# Mutating a minibinder against a bacterial Holliday junction resolvase

The starting design was a 66-residue minibinder that laid its second and third helices against a helix of the target, a bacterial Holliday junction resolvase.

Target sequence: MVRAFTVPGEPKGKGRPRFNPMNPAAHPRTPEATLVYENLIGWEYRRQCKGGFPEKVPVRMQIKAYYTIPASASKKRKQMMANGEERPTKKPDIDNVVKVYADALNHLAYHDDSQVVSITCEKYYSEEPRVEVILSDTEEEL

Starting design: EFRFILNLSKEDFEDLKEMVKFIKEQYPGESPEELAGLIASIISESYKLSSKEKKELYELLIEILQ

Backbone model:
């Protein structure tokens, strides 16, 4: 069984509250924004996919995160970014993108995140920033 | 109407409204204005909404959250 969906916009990652003792007025913005983004992921999943994987079924997850090509980049550099010759080395970090997507799909695409036995995540640049997600069971599909 | 901005079916739009109410339940101490602002910012960023579209979304969110 294969379920695939796309979340539009710049990839976001699981945030952790950061407190700077030298600037206590800095609010931790990421826990609340993270919850909203997780719910947006879930909403996109529900409208693009039907149902989820049964309990105890092993699930494989593939994530492709497409980051915004900077408007200030040269035309040649934009072309190298769009064709995958240059990959993003900026935040959010790949592990945080994985975390927010895995958490958002818990109790939605699968009953328990312990069912996820394989995760791949790749960073790309694109003229259309987005996150593409593919879920499959461990059965041989081909 | 905001539904047309995202080209949503009636079903998808109702599910979006249910999502917003679910978020409110997670933040019972937040004012509707603060929560609507946060949700509007996240959605407008993801879907590249104009300033006018973001304002329309914010007003809709205020109605849902009250």
């Amino acid at each position: 069984m294969v379920r695939a969906f796309t979340v539009p916009g710049e990839p976001k990652g699981k945030g952790r509250p950061r407190f700077n003792p030298m600037n206590p007025a800095a609010h931790p913005r990421t826990p609340e924004a993270t919850l909203v983004y997780e719910n947006l992921i879930g909403w996109e999943y529900r409208r693009q996919c039907k149902g989820g994987f049964p309990e105890k079924v092993p699930v494989r997850m593939q994530i492709k995160a497409y980051y915004t090509i900077p408007a200030s980049a040269s035309k040649k550099r934009k072309q190298m970014m769009a064709n995958g010759e240059e990959r993003p080395t900026k935040k959010p970090d790949i592990d945080n993108v994985v975390k927010v997507y895995a958490d958002a799909l818990n109790h939605l695409a699968y009953h328990d995140d312990s069912q996820v036995v394989s995760i791949t995540c790749e960073k790309y640049y694109s003229e259309e920033p987005r996150v593409e997600v593919i879920l499959s069971d461990t059965e041989e599909e081909l | 109407e905001f539904r047309f901005i995202l080209n949503l079916s009636k079903e998808d739009f109702e599910d979006l409204k249910e999502m917003v109410k679910f978020i409110k339940e997670q933040y019972p101490g937040e004012s509707p204005e603060e929560l609507a602002g946060l949700i509007a910012s996240i959605i407008s960023e993801s879907y590249k909404l104009s300033s006018k579209e973001k304002k329309e979304l914010y007003e809709l969110l205020i109605e849902i959250l009250q």

All structures and binding outcomes here were computed, not measured.

Binder residues L8, D12, D15, L16 and M19 gathered around target W43, with D12 and D15 forming salt bridges to target R47 and R46, respectively. Binder I23, L38, I39 and I42 surrounded target V36. At one edge, binder Y27 lay against target E32 and L35; at the other, binder S46 and Y47 met target G9 and P8.

## The helix 3 face and the loop before it

The first candidate, L8P with L38I, showed far poorer predicted binding than the starting design. Binder L8 had rested on target W43, and L38 on target E32, A33 and V36, but the variant could not be placed reliably. Proline restricts the backbone and isoleucine suits helices less well than leucine, so either mutation could have been responsible. Both were dropped.

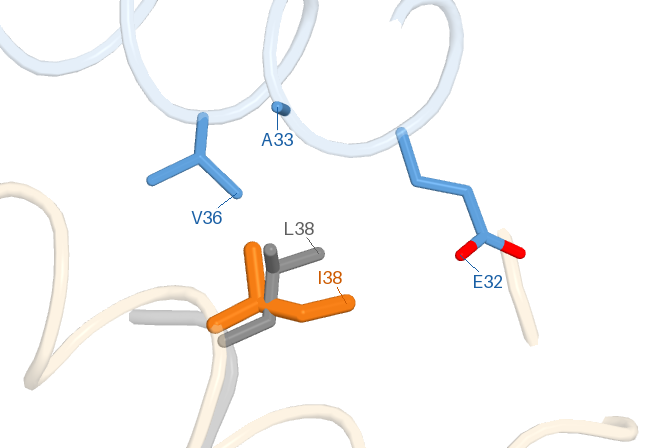
L38I, with the variant laid onto the earlier pose, showing the old side chain in gray, the new one in orange and target E32, A33 and V36 in blue. Throughout, dashed lines are the polar contacts of just the one model drawn; the text counts only contacts that most of the models share.

Under G29E, the binder's predicted affinity moved upward. Neither glycine nor glutamate at this loop position kept a steady hold on the target, so the contacts did not explain the gain, although replacing glycine may have stiffened the loop. This candidate became the parent, the design on which further mutations were made and judged.

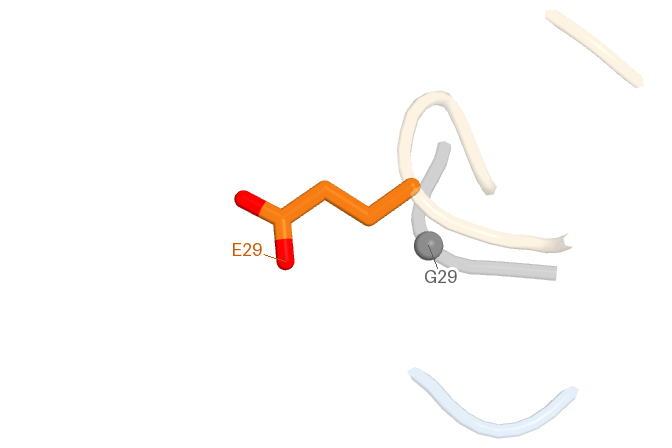
G29E, with no target residue close enough to be drawn.

Here Y27F raised predicted binding. In the parent, this loop tyrosine lay against target R29 and L35; phenylalanine kept target L35 and met E32 instead. Removing the hydroxyl may have let the ring settle better against the start of the target helix in this background. Y27F was carried forward with G29E.

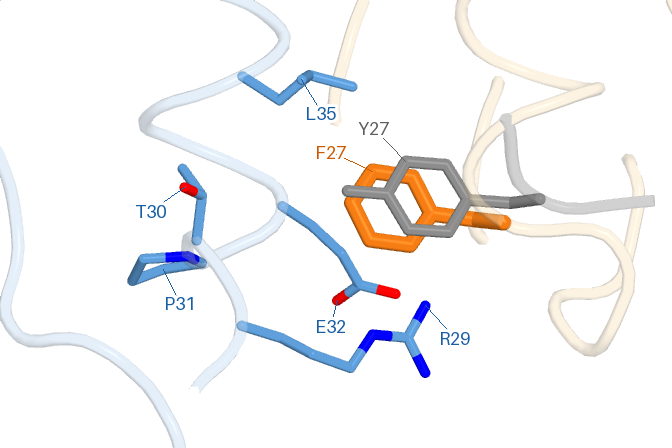
Y27F beside target R29, T30, P31, E32 and L35.

## Along the target helix

With M19Q and I42L together, interaction with the target was predicted to be disfavoured. On helix 2, M19 had packed against target N39 and W43; glutamine stayed on W43 and hydrogen-bonded to target N39 and R46. On helix 3, position 42 went from touching target A33 and V36 to touching K12, V36, Y37 and L40, while binder I39 lost target V36. The new polar bonds may not have repaid the altered nonpolar packing, but the two effects were not separable. Neither mutation was kept.

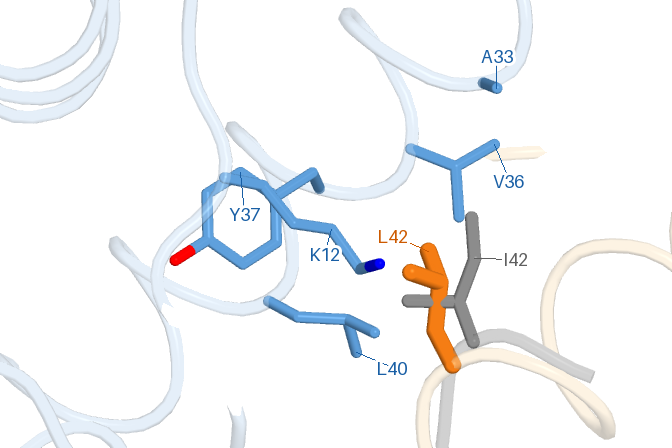
I42L among target K12, A33, V36, Y37 and L40.

In silico, the L38K variant's affinity declined relative to the parent. The helix 3 leucine had covered target E32, A33 and V36, whereas lysine hydrogen-bonded to target T30 and leaned on P31. Binder F27 shifted toward those same two residues, and binder I23 lost target V36. In this parent, lysine seemed to draw the edge of the interface away from the nonpolar patch, and it was set aside.

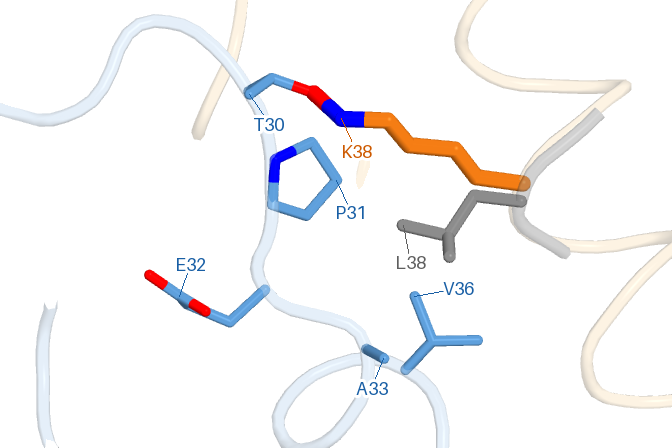
L38K near target T30, P31, E32, A33 and V36.

The Y47M candidate showed much poorer modelled binding. At the end of helix 3, tyrosine had fitted against target P8 and L40 and hydrogen-bonded to target E44. Methionine gave up all of this for contact with target W43, which binder M19 lost. A new salt bridge from binder K48 to target E128 apparently could not compensate for the ring and its hydroxyl, and Y47 stayed.

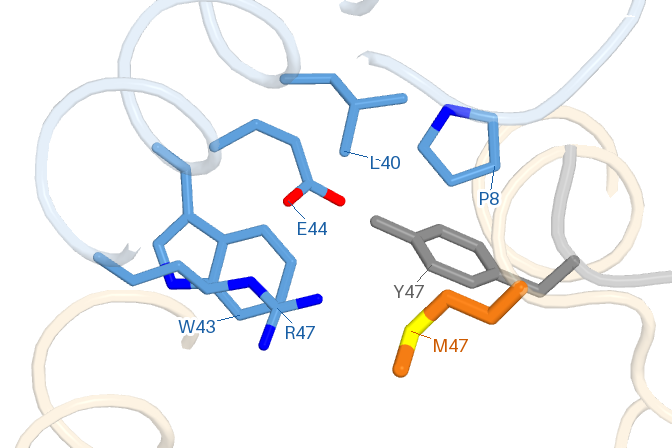
Y47M with target P8, L40, W43, E44 and R47.

Under L16I and I23L, computed affinity moved sharply downward. Both lay on helix 2. Position 16 still touched target W43, but L23 only grazed target N39, where isoleucine had packed against both V36 and N39, and the binder adopted a different pose. Since both swaps preserved size and hydrophobicity, side-chain branching probably mattered at one or both sites. The parent was retained.

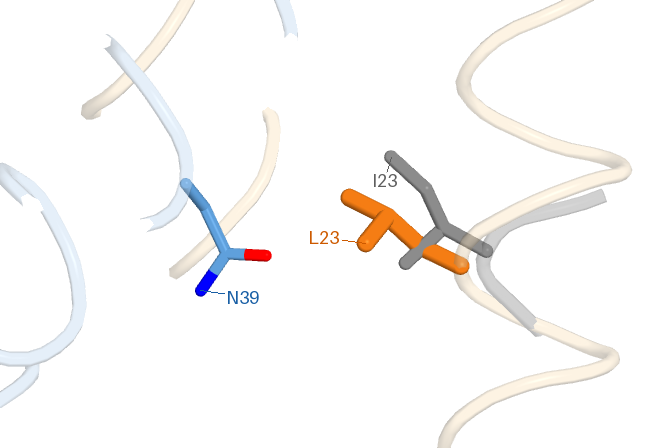
I23L near target N39, with the old binder laid onto the new pose.

## The end of helix 3 and the surface around target W43

Here S46T with K48W kept predicted binding steady. Binder S46 had hydrogen-bonded to the backbone of target P8 and, through its own backbone, to target G9. Threonine instead packed against target P8 and L40. In the following loop, K48 had only brushed target E127 and P129, while tryptophan lay on G9 and P129. Added packing may have roughly offset the lost hydrogen bonds. Neither mutation was carried forward.

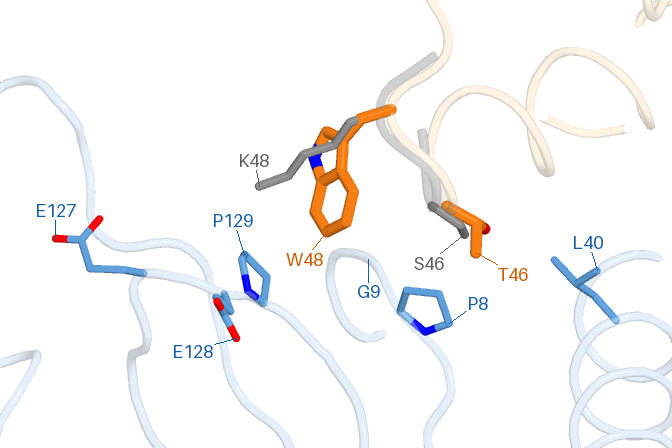
S46T and K48W with target P8, G9, L40, E127, E128 and P129.

With S46Y, interaction with the target was predicted to be strongly disfavoured. Tyrosine replaced the serine's hydrogen bonds with contacts across target P8, G9, K12, Y37 and L40, and binder D15 lost its packing against target W43. The ring was plausibly too bulky to fit without disturbing the rest of the interface, and it was dropped.

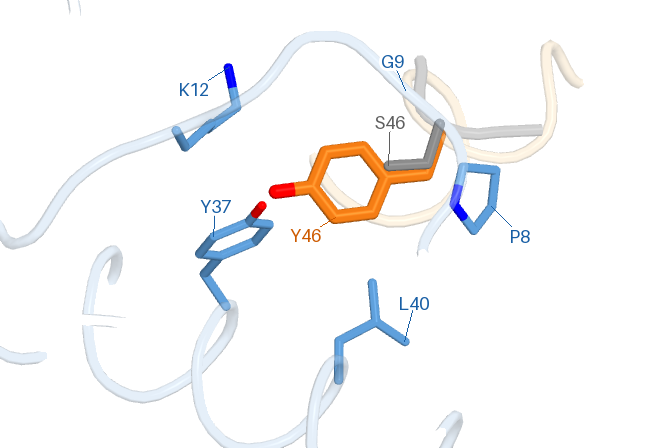
S46Y among target P8, G9, K12, Y37 and L40.

In silico, the S46I variant's affinity was on par with the parent. Isoleucine traded the same hydrogen bonds for packing against target P8, K12 and Y37. Target L40 gained binder M19 and I43 as neighbours but lost binder Y47, which suggested an even exchange. The parent was unchanged.

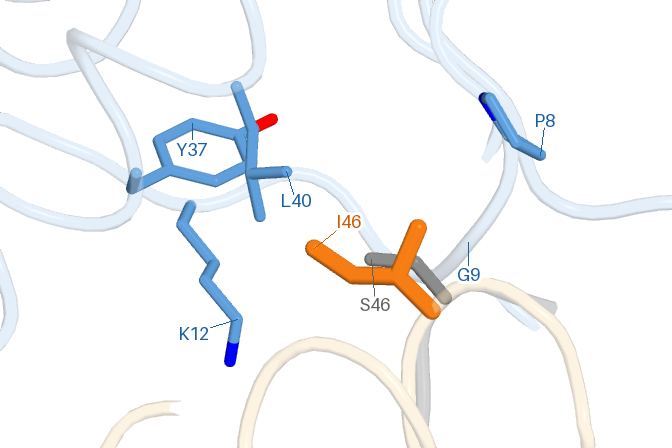
S46I beside target P8, G9, K12, Y37 and L40.

The candidate combining L16F and S46V showed better predicted binding. Phenylalanine kept the leucine's contact with target W43, now offering an aromatic face to the indole. Valine exchanged the serine's hydrogen bonds for packing against target P8, Y37 and L40, and binder I43 also reached target L40. Either the larger ring or the compact valine could have improved the fit, as neither was tested alone. Both joined G29E and Y27F in the new parent.

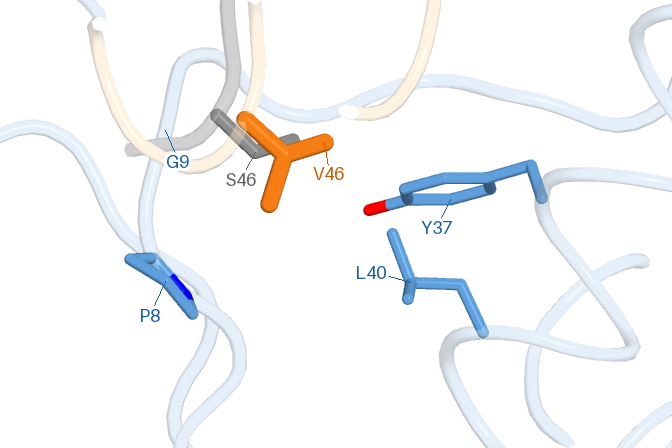
S46V with target P8, G9, Y37 and L40.

Under M19Y and Y47F, expected affinity moved steeply downward. In the parent, M19 had touched target N39, L40 and W43, and Y47 had packed against target P8 and L40 while hydrogen-bonding to E44. No dependable pose emerged for the variant, so crowding at position 19 and loss of the hydroxyl at position 47 remained only possible causes. Both mutations were discarded.

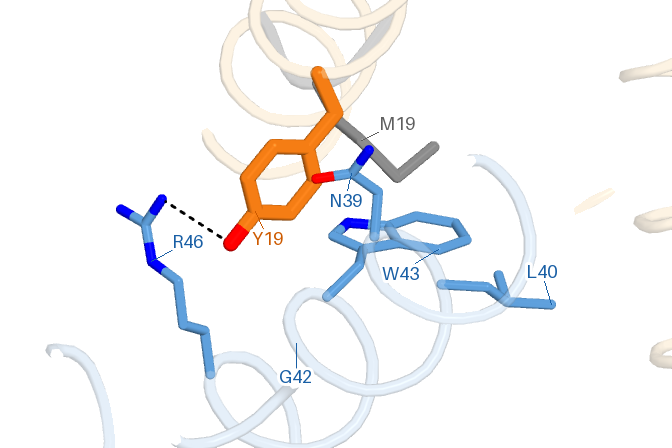
M19Y near target N39, L40, G42, W43 and R46.

## The rim around target E32 and L35

Here L38K, now made on the parent carrying F16 and V46, kept computed binding steady. Lysine gave up the leucine's contacts with target A33 and V36 but stayed against target E32 and formed a salt bridge with it. That pairing, absent from the earlier L38K candidate, may explain why the same mutation was now tolerated. L38 was retained.

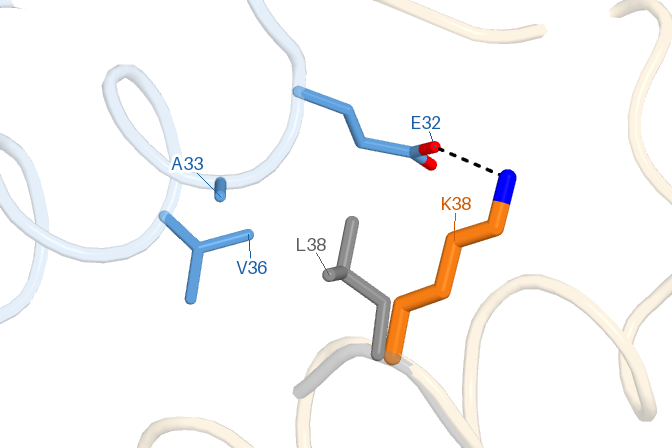
L38K beside target E32, A33 and V36.

With Q26M, interaction with the target was predicted to be essentially unaffected. The glutamine at the end of helix 2 had only skimmed target L35 and N39. Methionine settled onto target L35, and binder E30 gained contact with target E32. Extra packing this far out seemed to be worth little, and the mutation was not kept.

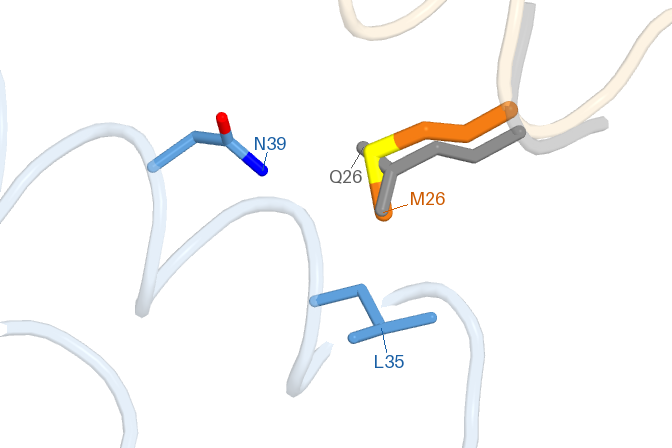
Q26M with target L35 and N39.

In silico, the E30M variant's affinity was about level with the parent's. The loop glutamate had placed a negative charge near target E32, while methionine made only glancing contact there. The repulsion was perhaps already weak, as is common where water screens charges. Binder E30 stayed.

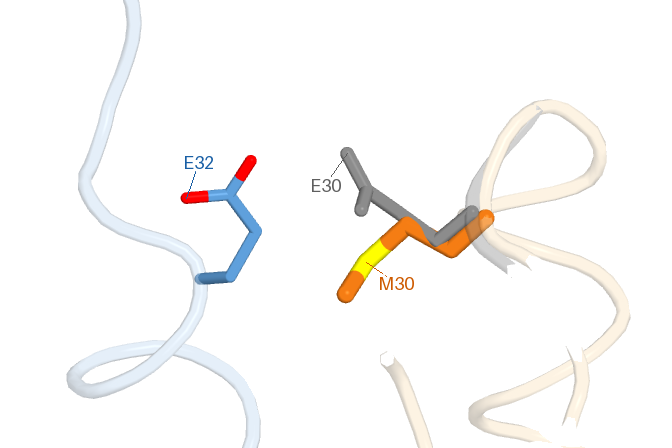
E30M near target E32.

The candidate with D15F and L38W showed far poorer predicted binding. On helix 2, phenylalanine still touched target R46 but lost the aspartate's salt bridge to it and its packing against target W43. Tryptophan at position 38 kept target E32 but lost A33 and V36. Binder E18 picked up a salt bridge to target R46, evidently without making up the difference. Either mutation could have caused the decline, and both were dropped.

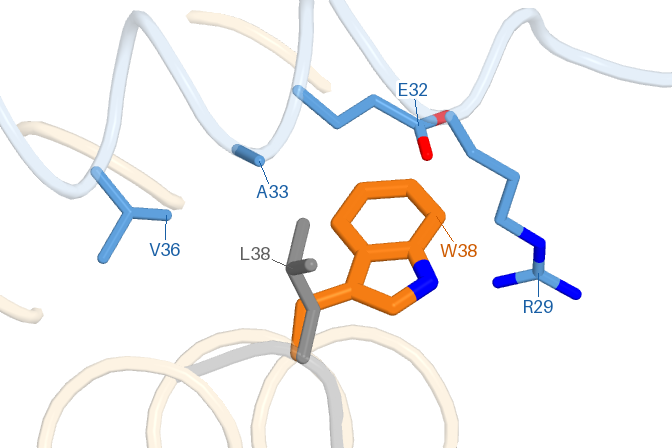
L38W with target R29, E32, A33 and V36.

Under the reversion F27Y, modelled affinity did not appreciably move. Phenylalanine had lain against target E32 and L35, and tyrosine met target R29, P31 and L35. The earlier advantage of phenylalanine therefore seemed to depend on the surrounding design. The parent kept F27.

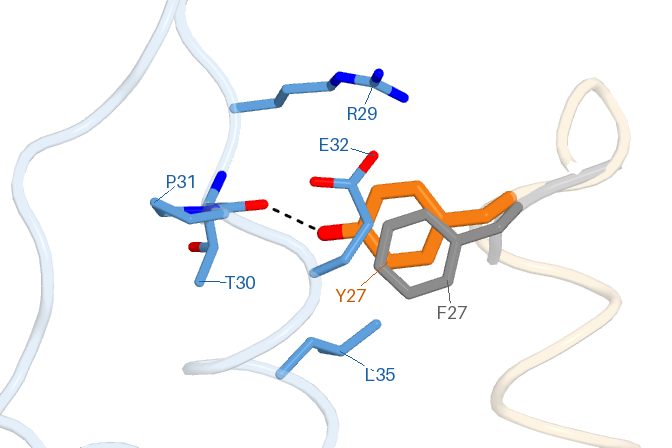
F27Y beside target R29, T30, P31, E32 and L35.

## The whole interface

The best design carried L16F, Y27F, G29E and S46V. Its predicted binding was far better than that of the starting design, and its interface was modelled with confidence.

Final design: EFRFILNLSKEDFEDFKEMVKFIKEQFPEESPEELAGLIASIISEVYKLSSKEKKELYELLIEILQ

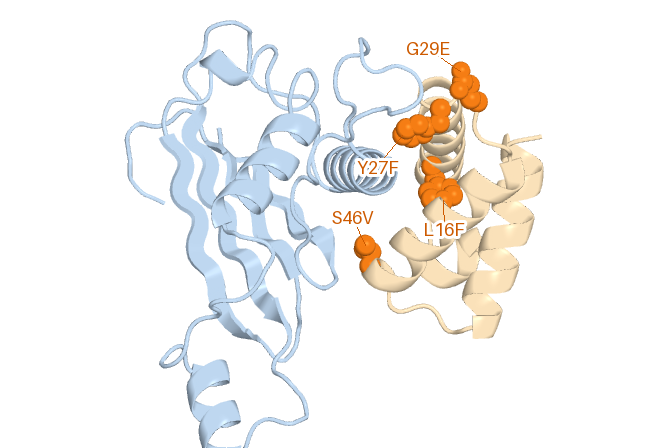
The final complex, with the target in pale blue, the binder in pale orange and the side chains changed by L16F, Y27F, G29E and S46V as orange spheres.

The predictions favoured a binder that covered target V36, L40 and W43 with well-fitted nonpolar side chains. Binder I23, L38, I39 and I42 enclosed target V36, binder F16 and M19 met target W43, and binder I43, V46 and Y47 met target L40. Polar contacts bordered this surface: binder D12 with target W43, D15 with target R46, E45 with target K12, and Y47 with target E44.

On the binder, they favoured tyrosine at position 47 and a small or medium side chain at 46, with valine doing best in combination with F16. Position 27 accepted either phenylalanine or tyrosine in the final background, and glutamate at 29 helped without steady target contact. Leucine was the safest choice at 38, where lysine was tolerated only when it paired with target E32.

The predictions argued against tyrosine at 46 and methionine at 47, and found no benefit in methionine at 26 or 30. They also disfavoured the pairs L8P/L38I, M19Q/I42L, L16I/I23L, M19Y/Y47F and D15F/L38W, without singling out either member. Across these candidates, predicted binding seemed to depend more on how a side chain fitted than on how much of the target it touched.